Engineer: The target is the ferrous iron transporter FeoA-like domain-containing protein from Planctomycetota: MVNSVVSLKTLLPGQFGEVFRLEGRPEDIHRLEEFGLGRGTRIEMFRAGNPCIVRMGSNKVCLRLDRALDVLVRSVG

The starting nanobody, numbered sequentially along its chain, is: QVQLVESGGGLVQAGGSLRLSCAASRRLNDYYIVAWFRQAPGKEREFVAKIKWSDGSTTYGDSVKGRFTISRDKGKNTVYLQMDSLKPEDTAVYYCAAAFLLIQRINGDPYDYWGQGTQVTVSS

The two are predicted to dock like this:
């Protein structure tokens, strides 16, 4: 099984990814990481789009990612 | 971590005015909403006012409309609450809070950052 690195935005509902890297302004990245969206976090795409809804553990979170921010994940199915 | 520090609280007579300040430890940007809440002893925390960092648009709680004004100074990275025509009912600890809009829990409190509060006491 091959785990490619893709943008979170490309996941379809029901697909999983593991956060590999955040790209954007350092201050926004730090705050996303403080929220728990850091390297190694497993996420599931729940509703695609912008904003999107992802599942992190038992919690659903709303992400509003603009073009200057990206979440790169290792796709895991 | 954004730390918020409130100042400007104190004792004031009814009918008087007071200005609260909330300084943020990190530069805020267009992804933030900053709000004031208050809590009197034995009561639930009450929304007072909020301001969008991006465009300065404001929303007020019904109990303070027309008497309180929220504003921001981007250069000083600070939010203010001007409180006029104060009443004894305004006596409370006032808290500054901030919401980061890029990521929010769907079923949770949108405000992730809270100050320690500043006491406002309005004597009759």
């Amino acid at each position: 099984m091959v785990n490619s690195v893709v943008s979170l935005k490309t996941l379809l509902p029901g697909q999983f990814g593991e956060v590999f890297r955040l790209e954007g302004r350092p201050e926004d990245i730090h705050r996303l990481e403080e929220f728990g969206l850091g390297r190694g976090t497993r996420i599931e795409m729940f509703r695609a789009g912008n904003p999107c809804i992802v599942r992190m553990g038992s919690n659903k979170v709303c992400l509003r990612l603009d073009r200057a921010l990206d979440v790169l994940v290792r796709s895991v199915g | 971590q954004v730390q918020l520090v409130e100042s400007g609280g104190g004792l004031v007579q009814a009918g008087g005015s007071l200005r609260l300040s909330c300084a943020a430890s990190r530069r805020l940007n267009d992804y933030y909403i900053v709000a004031w809440f208050r809590q009197a002893p034995g009561k639930e925390r009450e929304f007072v006012a909020k301001i969008k960092w991006s465009d300065g648009s404001t929303t007020y709680g019904d109990s303070v409309k027309g008497r309180f004004t929220i504003s921001r100074d981007k250069g000083k990275n600070t939010v203010y609450l001007q409180m006029d025509s104060l009443k004894p009912e305004d006596t409370a600890v006032y808290y500054c809070a901030a919401a980061f809009l890029l990521i929010q829990r769907i079923n949770g409190d949108p405000y992730d950052y809270w100050g320690q509060g500043t006491q406002v006491t309005v004597s009759s």

Analyst: Every structure and every effect on binding here is a model's prediction, with no laboratory measurement behind it.

Engineer: What happens if the binder takes Y to G at position 31 and L to Y at 101?

Analyst: The candidate is about level by the score, so the start remains the reference. In CDR1, glycine gives up packing against target D28 and a hydrogen bond to target D66. In CDR3, the new tyrosine bonds to D66 and rests against target R64, perhaps compensating.

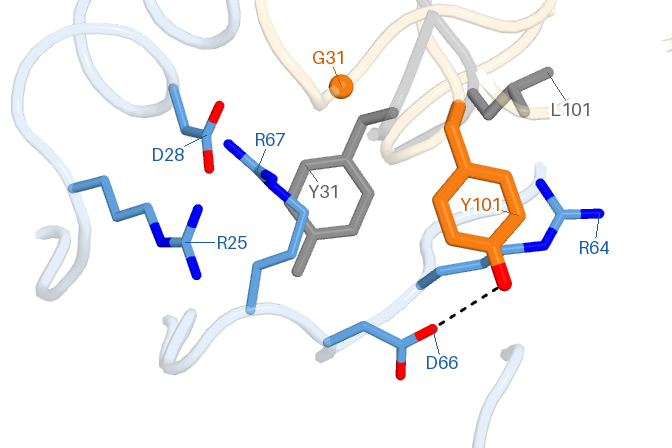
Y to G at 31 and L to Y at 101 near target D28, R64 and D66, with old side chains gray, new ones orange and the target blue. In every panel, a dashed line is a polar contact in that particular model; some don't hold up in repeat predictions, and the text doesn't count them.

Engineer: And L to Y at position 102 with I to Y at 106?

Analyst: It is inferior by the score, with no reliable placement. Binder L102 lies against target D28, R64 and L69, and binder I106 against target I53, K60 and V61. Both also make backbone hydrogen bonds, which bulky rings might disturb.

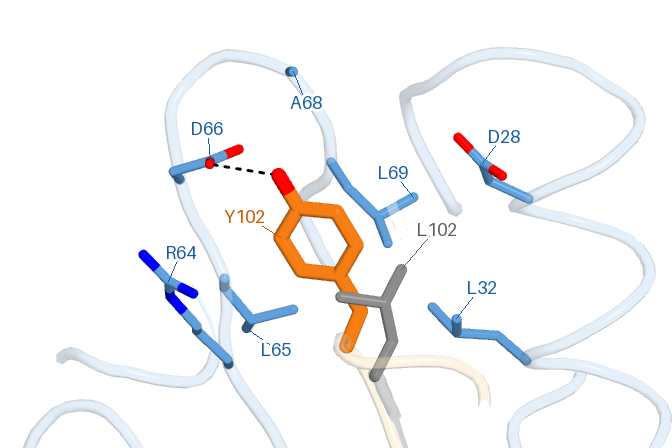
L to Y at 102, with target D28, R64 and L69.

Engineer: What about F to W at position 100 and I to A at 106?

Analyst: By the score this is far inferior, and its pose is uncertain. Binder F100 sits against target D28, R31 and L32. Tryptophan may crowd that site, while alanine offers less nonpolar surface at 106.

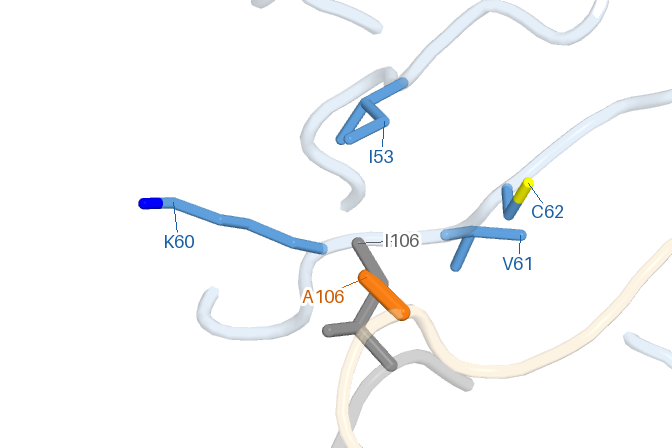
I to A at 106, with target I53, K60 and V61.

Engineer: Suppose we take Y to I at position 31 and I to V at 103.

Analyst: That candidate is much inferior by the score and has no dependable pose. Binder I103 occupies a hydrophobic patch of target L32, F35, L37, V61 and L63. Valine may underfill it, though isoleucine at 31 also removes a hydrogen-bonding group.

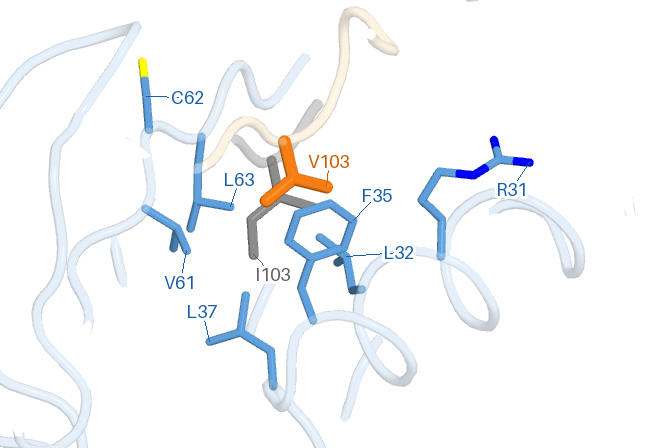
I to V at 103, with target L32, F35, L37, V61 and L63.

Engineer: How do L to V at position 102 and I to Y at 103 fare?

Analyst: They are far superior by the score and give us a new reference. Binder V102 keeps the backbone pairing with target R64 and now nestles against L32 and L69. Binder Y103 covers much the same patch, reaches target M56 and hydrogen-bonds to the F35 backbone. The ring plausibly fills the site better, but either edit could contribute.

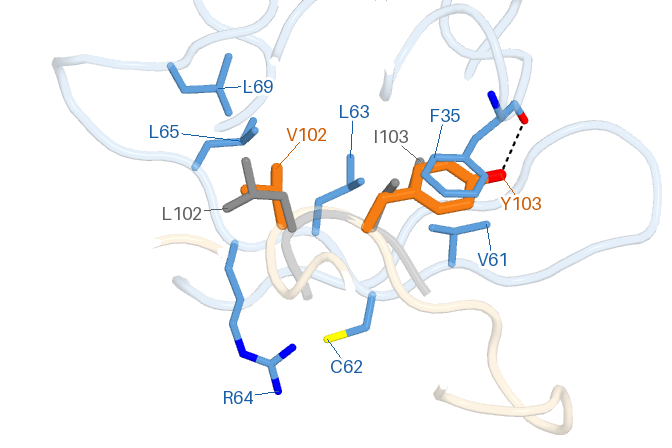
L to V at 102 and I to Y at 103, with target F35, V61, R64 and L69.

Engineer: From there, N to S at position 29, Y to R at 31 and F to N at 100?

Analyst: The result is far inferior by the score, with no trustworthy pose. In the reference, binder N29 hydrogen-bonds to target D28, binder Y31 meets target D28, D66 and L69, and binder F100 covers target R31, L32 and F35. Losing that phenyl ring is one possible cause.

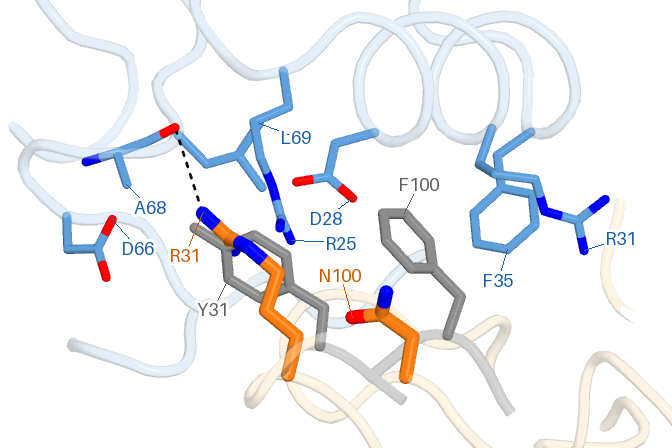
Y to R at 31 and F to N at 100, with target D28, F35 and D66.

Engineer: Consider N to W at position 29, L to A at 101 and Y to S at 103.

Analyst: This is heavily inferior by the score, and the model cannot place it confidently. Serine would leave the hydrophobic patch largely empty, and tryptophan replaces the binder's amide partner for target D28.

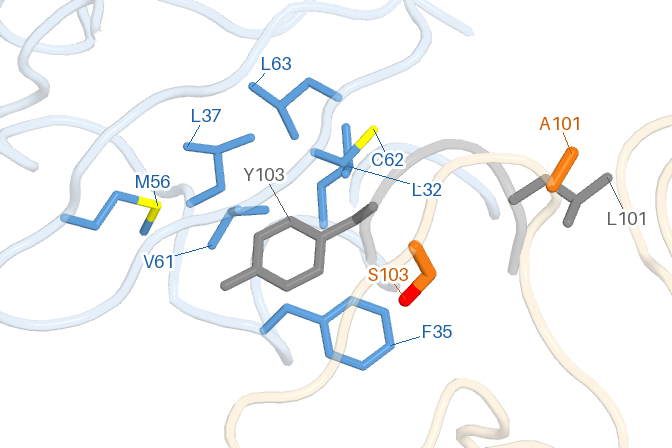
L to A at 101 and Y to S at 103, overlaid on the reference pose near target L32, F35 and V61.

Engineer: What of Y to M at position 31 with V to D at 102?

Analyst: By the score it is far inferior, without a credible pose. Aspartate would put a charge against target L32 and L69, which is usually costly. Methionine lacks tyrosine's hydroxyl for target D66.

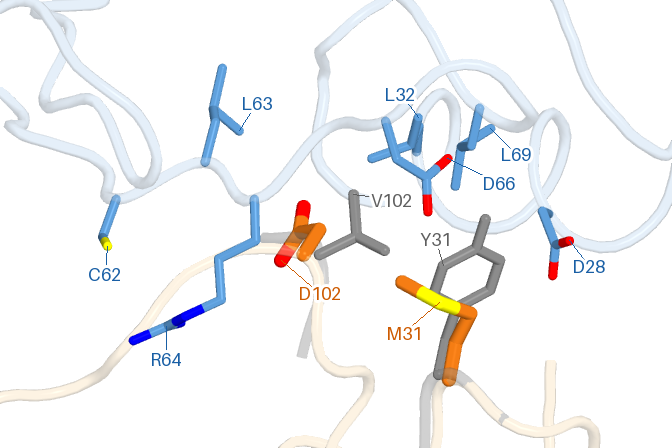
Y to M at 31 and V to D at 102, overlaid on the reference pose near target L32, D66 and L69.

Engineer: And V to I at position 102 with Y to N at 103?

Analyst: It is inferior by the score, by a wide margin, and its placement is doubtful. Isoleucine is a mild change, so I suspect the small, polar asparagine facing target L32, F35 and V61.

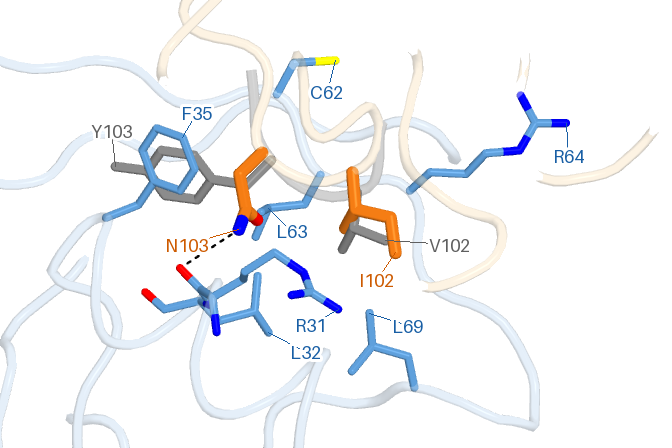
V to I at 102 and Y to N at 103, with target L32, F35 and L69.

Engineer: What do Y to S at position 31 and F to Y at 100 do?

Analyst: They make a candidate that is inferior by the score. Binder S31 only grazes target R25 and D28, losing D66 and L69. Binder Y100 gains a hydrogen bond to target D28 but leaves L32. The new bond apparently does not repay these losses.

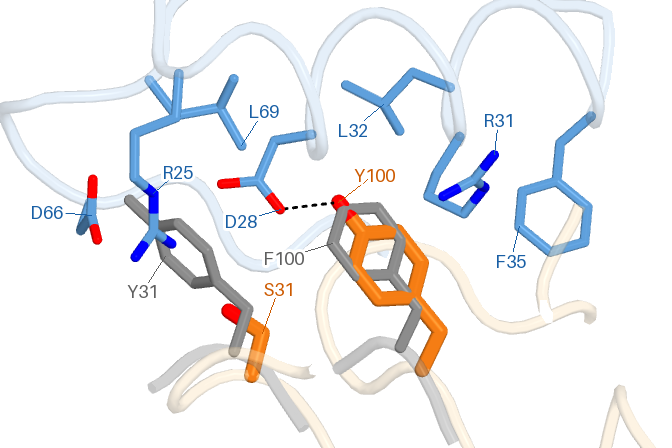
Y to S at 31 and F to Y at 100, with target D28, L32, D66 and L69.

Engineer: Take L to Y at position 101, V to I at 102 and I to S at 106.

Analyst: That is far inferior by the score, with no firm pose. Binder I106 lies along target K60, V61 and C62, and serine may be too small and polar to replace it. The other edits could share the blame.

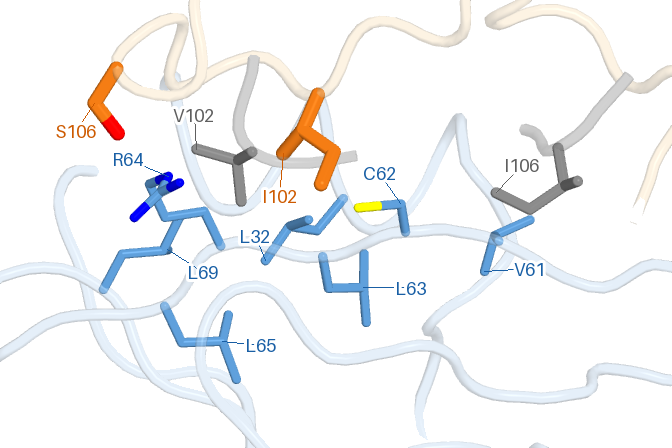
V to I at 102 and I to S at 106, with target L32, V61, C62 and L69.

Engineer: How about L to G at position 101, I to R at 106 and Y to F at 113?

Analyst: By the score, it is greatly inferior, and the pose is unresolved. Glycine may loosen the backbone that bonds to target R64, and arginine brings positive charge near target K60. Binder Y113 only brushes the target in the reference.

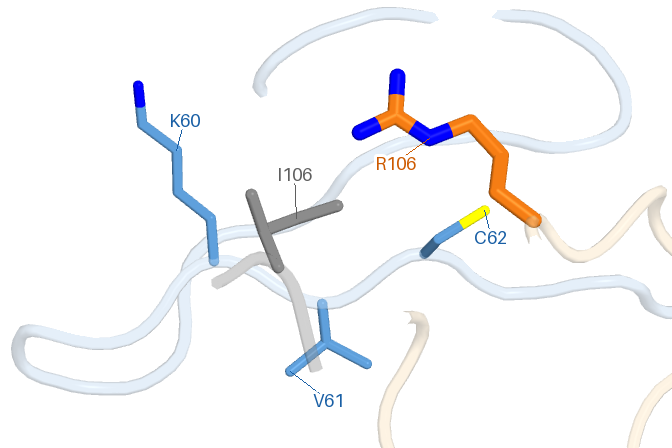
I to R at 106, overlaid on the reference pose near target K60, V61 and C62.

Engineer: And F to L at position 100, L to E at 101 and V to H at 102?

Analyst: The trio is far inferior by the score and yields no convincing pose. It removes the ring against target F35, adds a charge and offers polar histidine to target L32 and L69. Their effects cannot be separated.

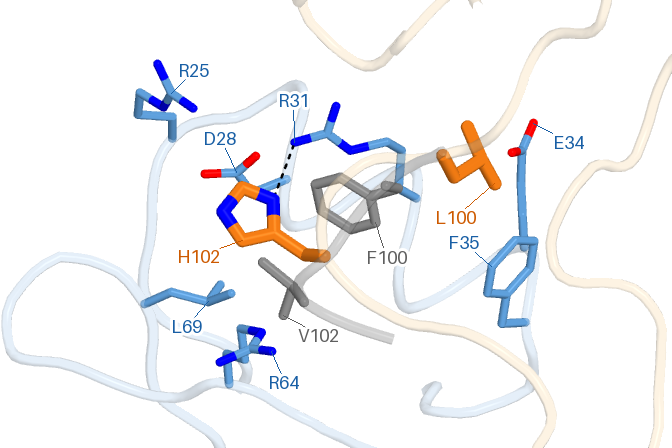
F to L at 100 and V to H at 102, with target R31, F35 and L69.

Engineer: What follows from Y to F at position 32, V to R at 102 and I to F at 106?

Analyst: This proves much inferior by the score. Binder R102 forms a salt bridge with target D66 but leaves L32. Binder F106 meets target I53 and K60, losing V61 and C62, and binder F32 loses a faint contact. The pose shifts, breaking hydrogen bonds to target D28 and E34, so the salt bridge may come at the expense of overall fit.

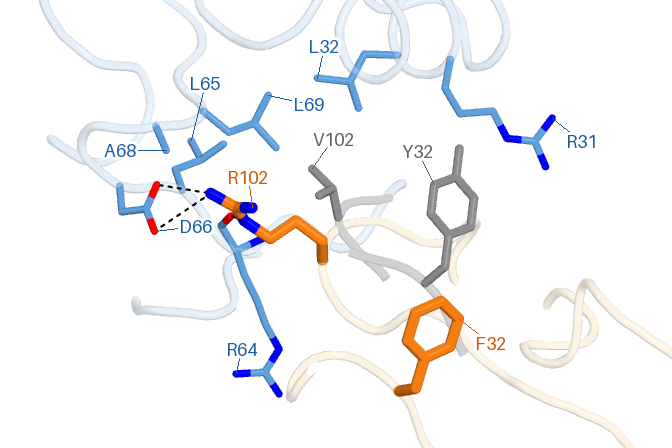
Y to F at 32 and V to R at 102, with target R31, L32 and D66.

Engineer: Suppose F to R at position 100 and Q to T at 104.

Analyst: The pair is far inferior by the score, with no reliable pose. Arginine would face the like charge of target R31. Binder Q104 pairs with the target C62 backbone and hydrogen-bonds to R64, which threonine may be too short to reach.

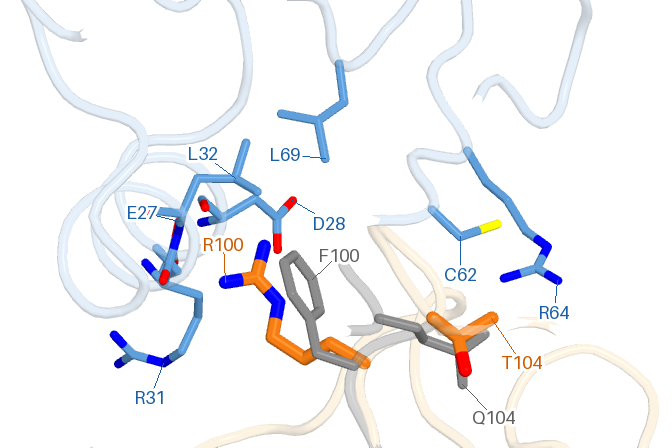
F to R at 100 and Q to T at 104, overlaid on the reference pose near target R31, C62 and R64.

Engineer: What about Y to I at position 31 and Q to M at 104?

Analyst: By the score that is far inferior, and its placement is uncertain. Both edits remove polar groups, probably sacrificing hydrogen bonds to target D66 and R64.

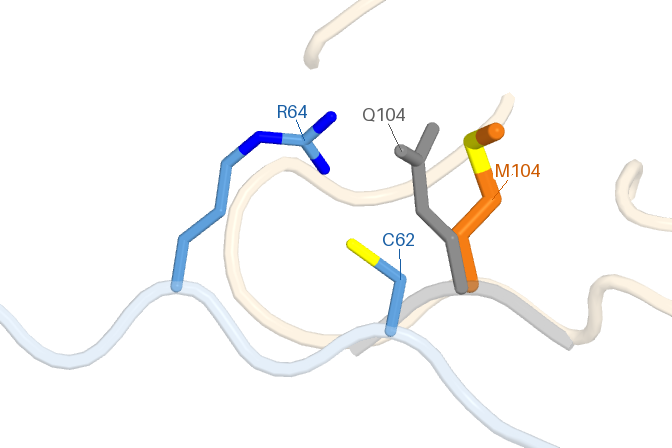
Q to M at 104, with target C62 and R64.

Engineer: And Y to V at position 31 with I to G at 106?

Analyst: It comes out strongly inferior by the score, lacking a dependable pose. Valine's side chain cannot hydrogen-bond to target D66, and glycine leaves nothing to lie against target V61.

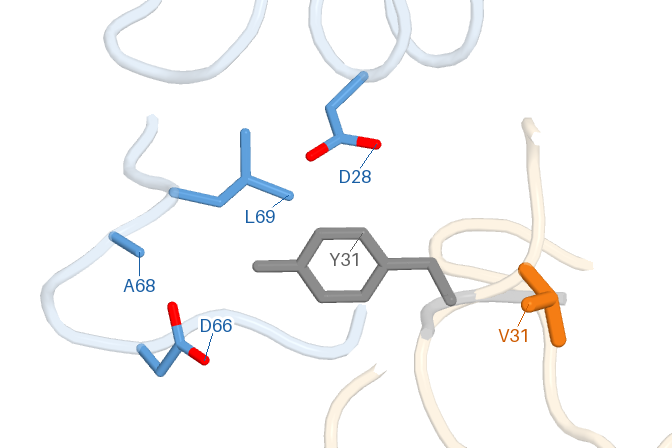
Y to V at 31, with target D28, D66 and L69.

Engineer: How do R to K at position 26, A to Q at 99 and L to T at 101 compare?

Analyst: They are superior by the score, and this candidate becomes the reference. Binder R26 sat near target R31, whereas lysine makes no lasting contact, which may ease repulsion. Binder Q99 has no stable contact either, and binder T101 only grazes target R64, so the contacts explain little else.

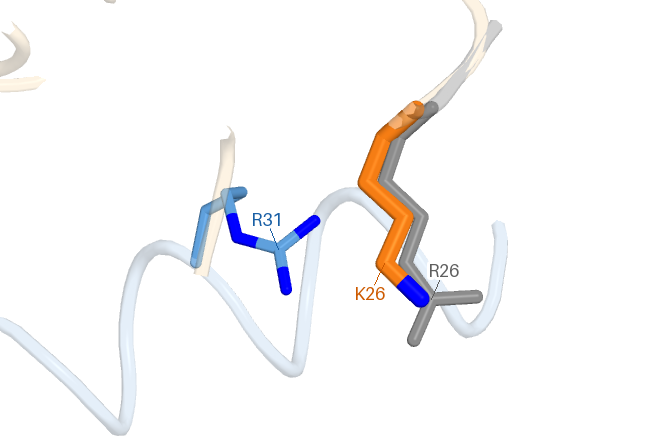
R to K at 26, with target R31.

Engineer: What about Y to R at position 31 and Y to F at 103?

Analyst: Superior by the score, so both edits carry forward. Binder R31 forms salt bridges with target D28 and D66 and still touches L69, despite the like charge of target R25 nearby. Binder D30 gains a salt bridge with that R25. Binder F103 gives up the bond to the target F35 backbone but keeps the hydrophobic packing and adds M56, suggesting that the ring matters more than the hydroxyl. The earlier setback with arginine at 31 may reflect its companion edits.

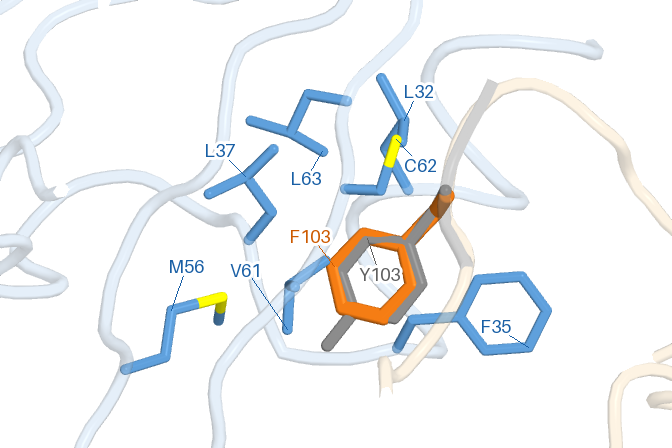
Y to F at 103, with target L32, F35, L37, M56, V61 and L63.

Engineer: Which design is best overall?

Analyst: That last candidate, far superior to the start by the score and with a confidently predicted interface: QVQLVESGGGLVQAGGSLRLSCAASKRLNDRYIVAWFRQAPGKEREFVAKIKWSDGSTTYGDSVKGRFTISRDKGKNTVYLQMDSLKPEDTAVYYCAAQFTVFQRINGDPYDYWGQGTQVTVSS

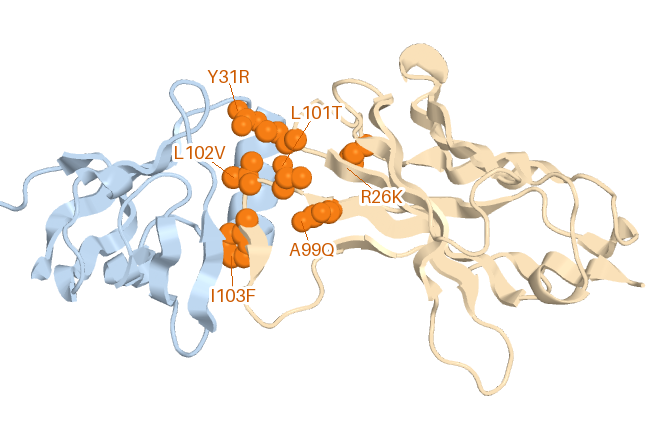
The final complex, with the target pale blue, the binder pale orange and side chains that differ from the start as orange spheres.

Engineer: What does this target want from a binder?

Analyst: The predictions favor a CDR3 that hydrogen-bonds to the target backbone at K60, C62 and R64 while covering the neighbouring hydrophobic surface. On the binder, that means phenylalanine at 100, valine at 102, an aromatic ring at 103, glutamine at 104 for target R64 and isoleucine at 106. In CDR1, they favor arginine at 31, facing target D28 and D66.

They disfavor small or polar replacements for the ring at 103, charge at 100, 102 or 106, and possibly positive charge close to target R31. Since every candidate combines edits, these preferences for individual positions remain inferences.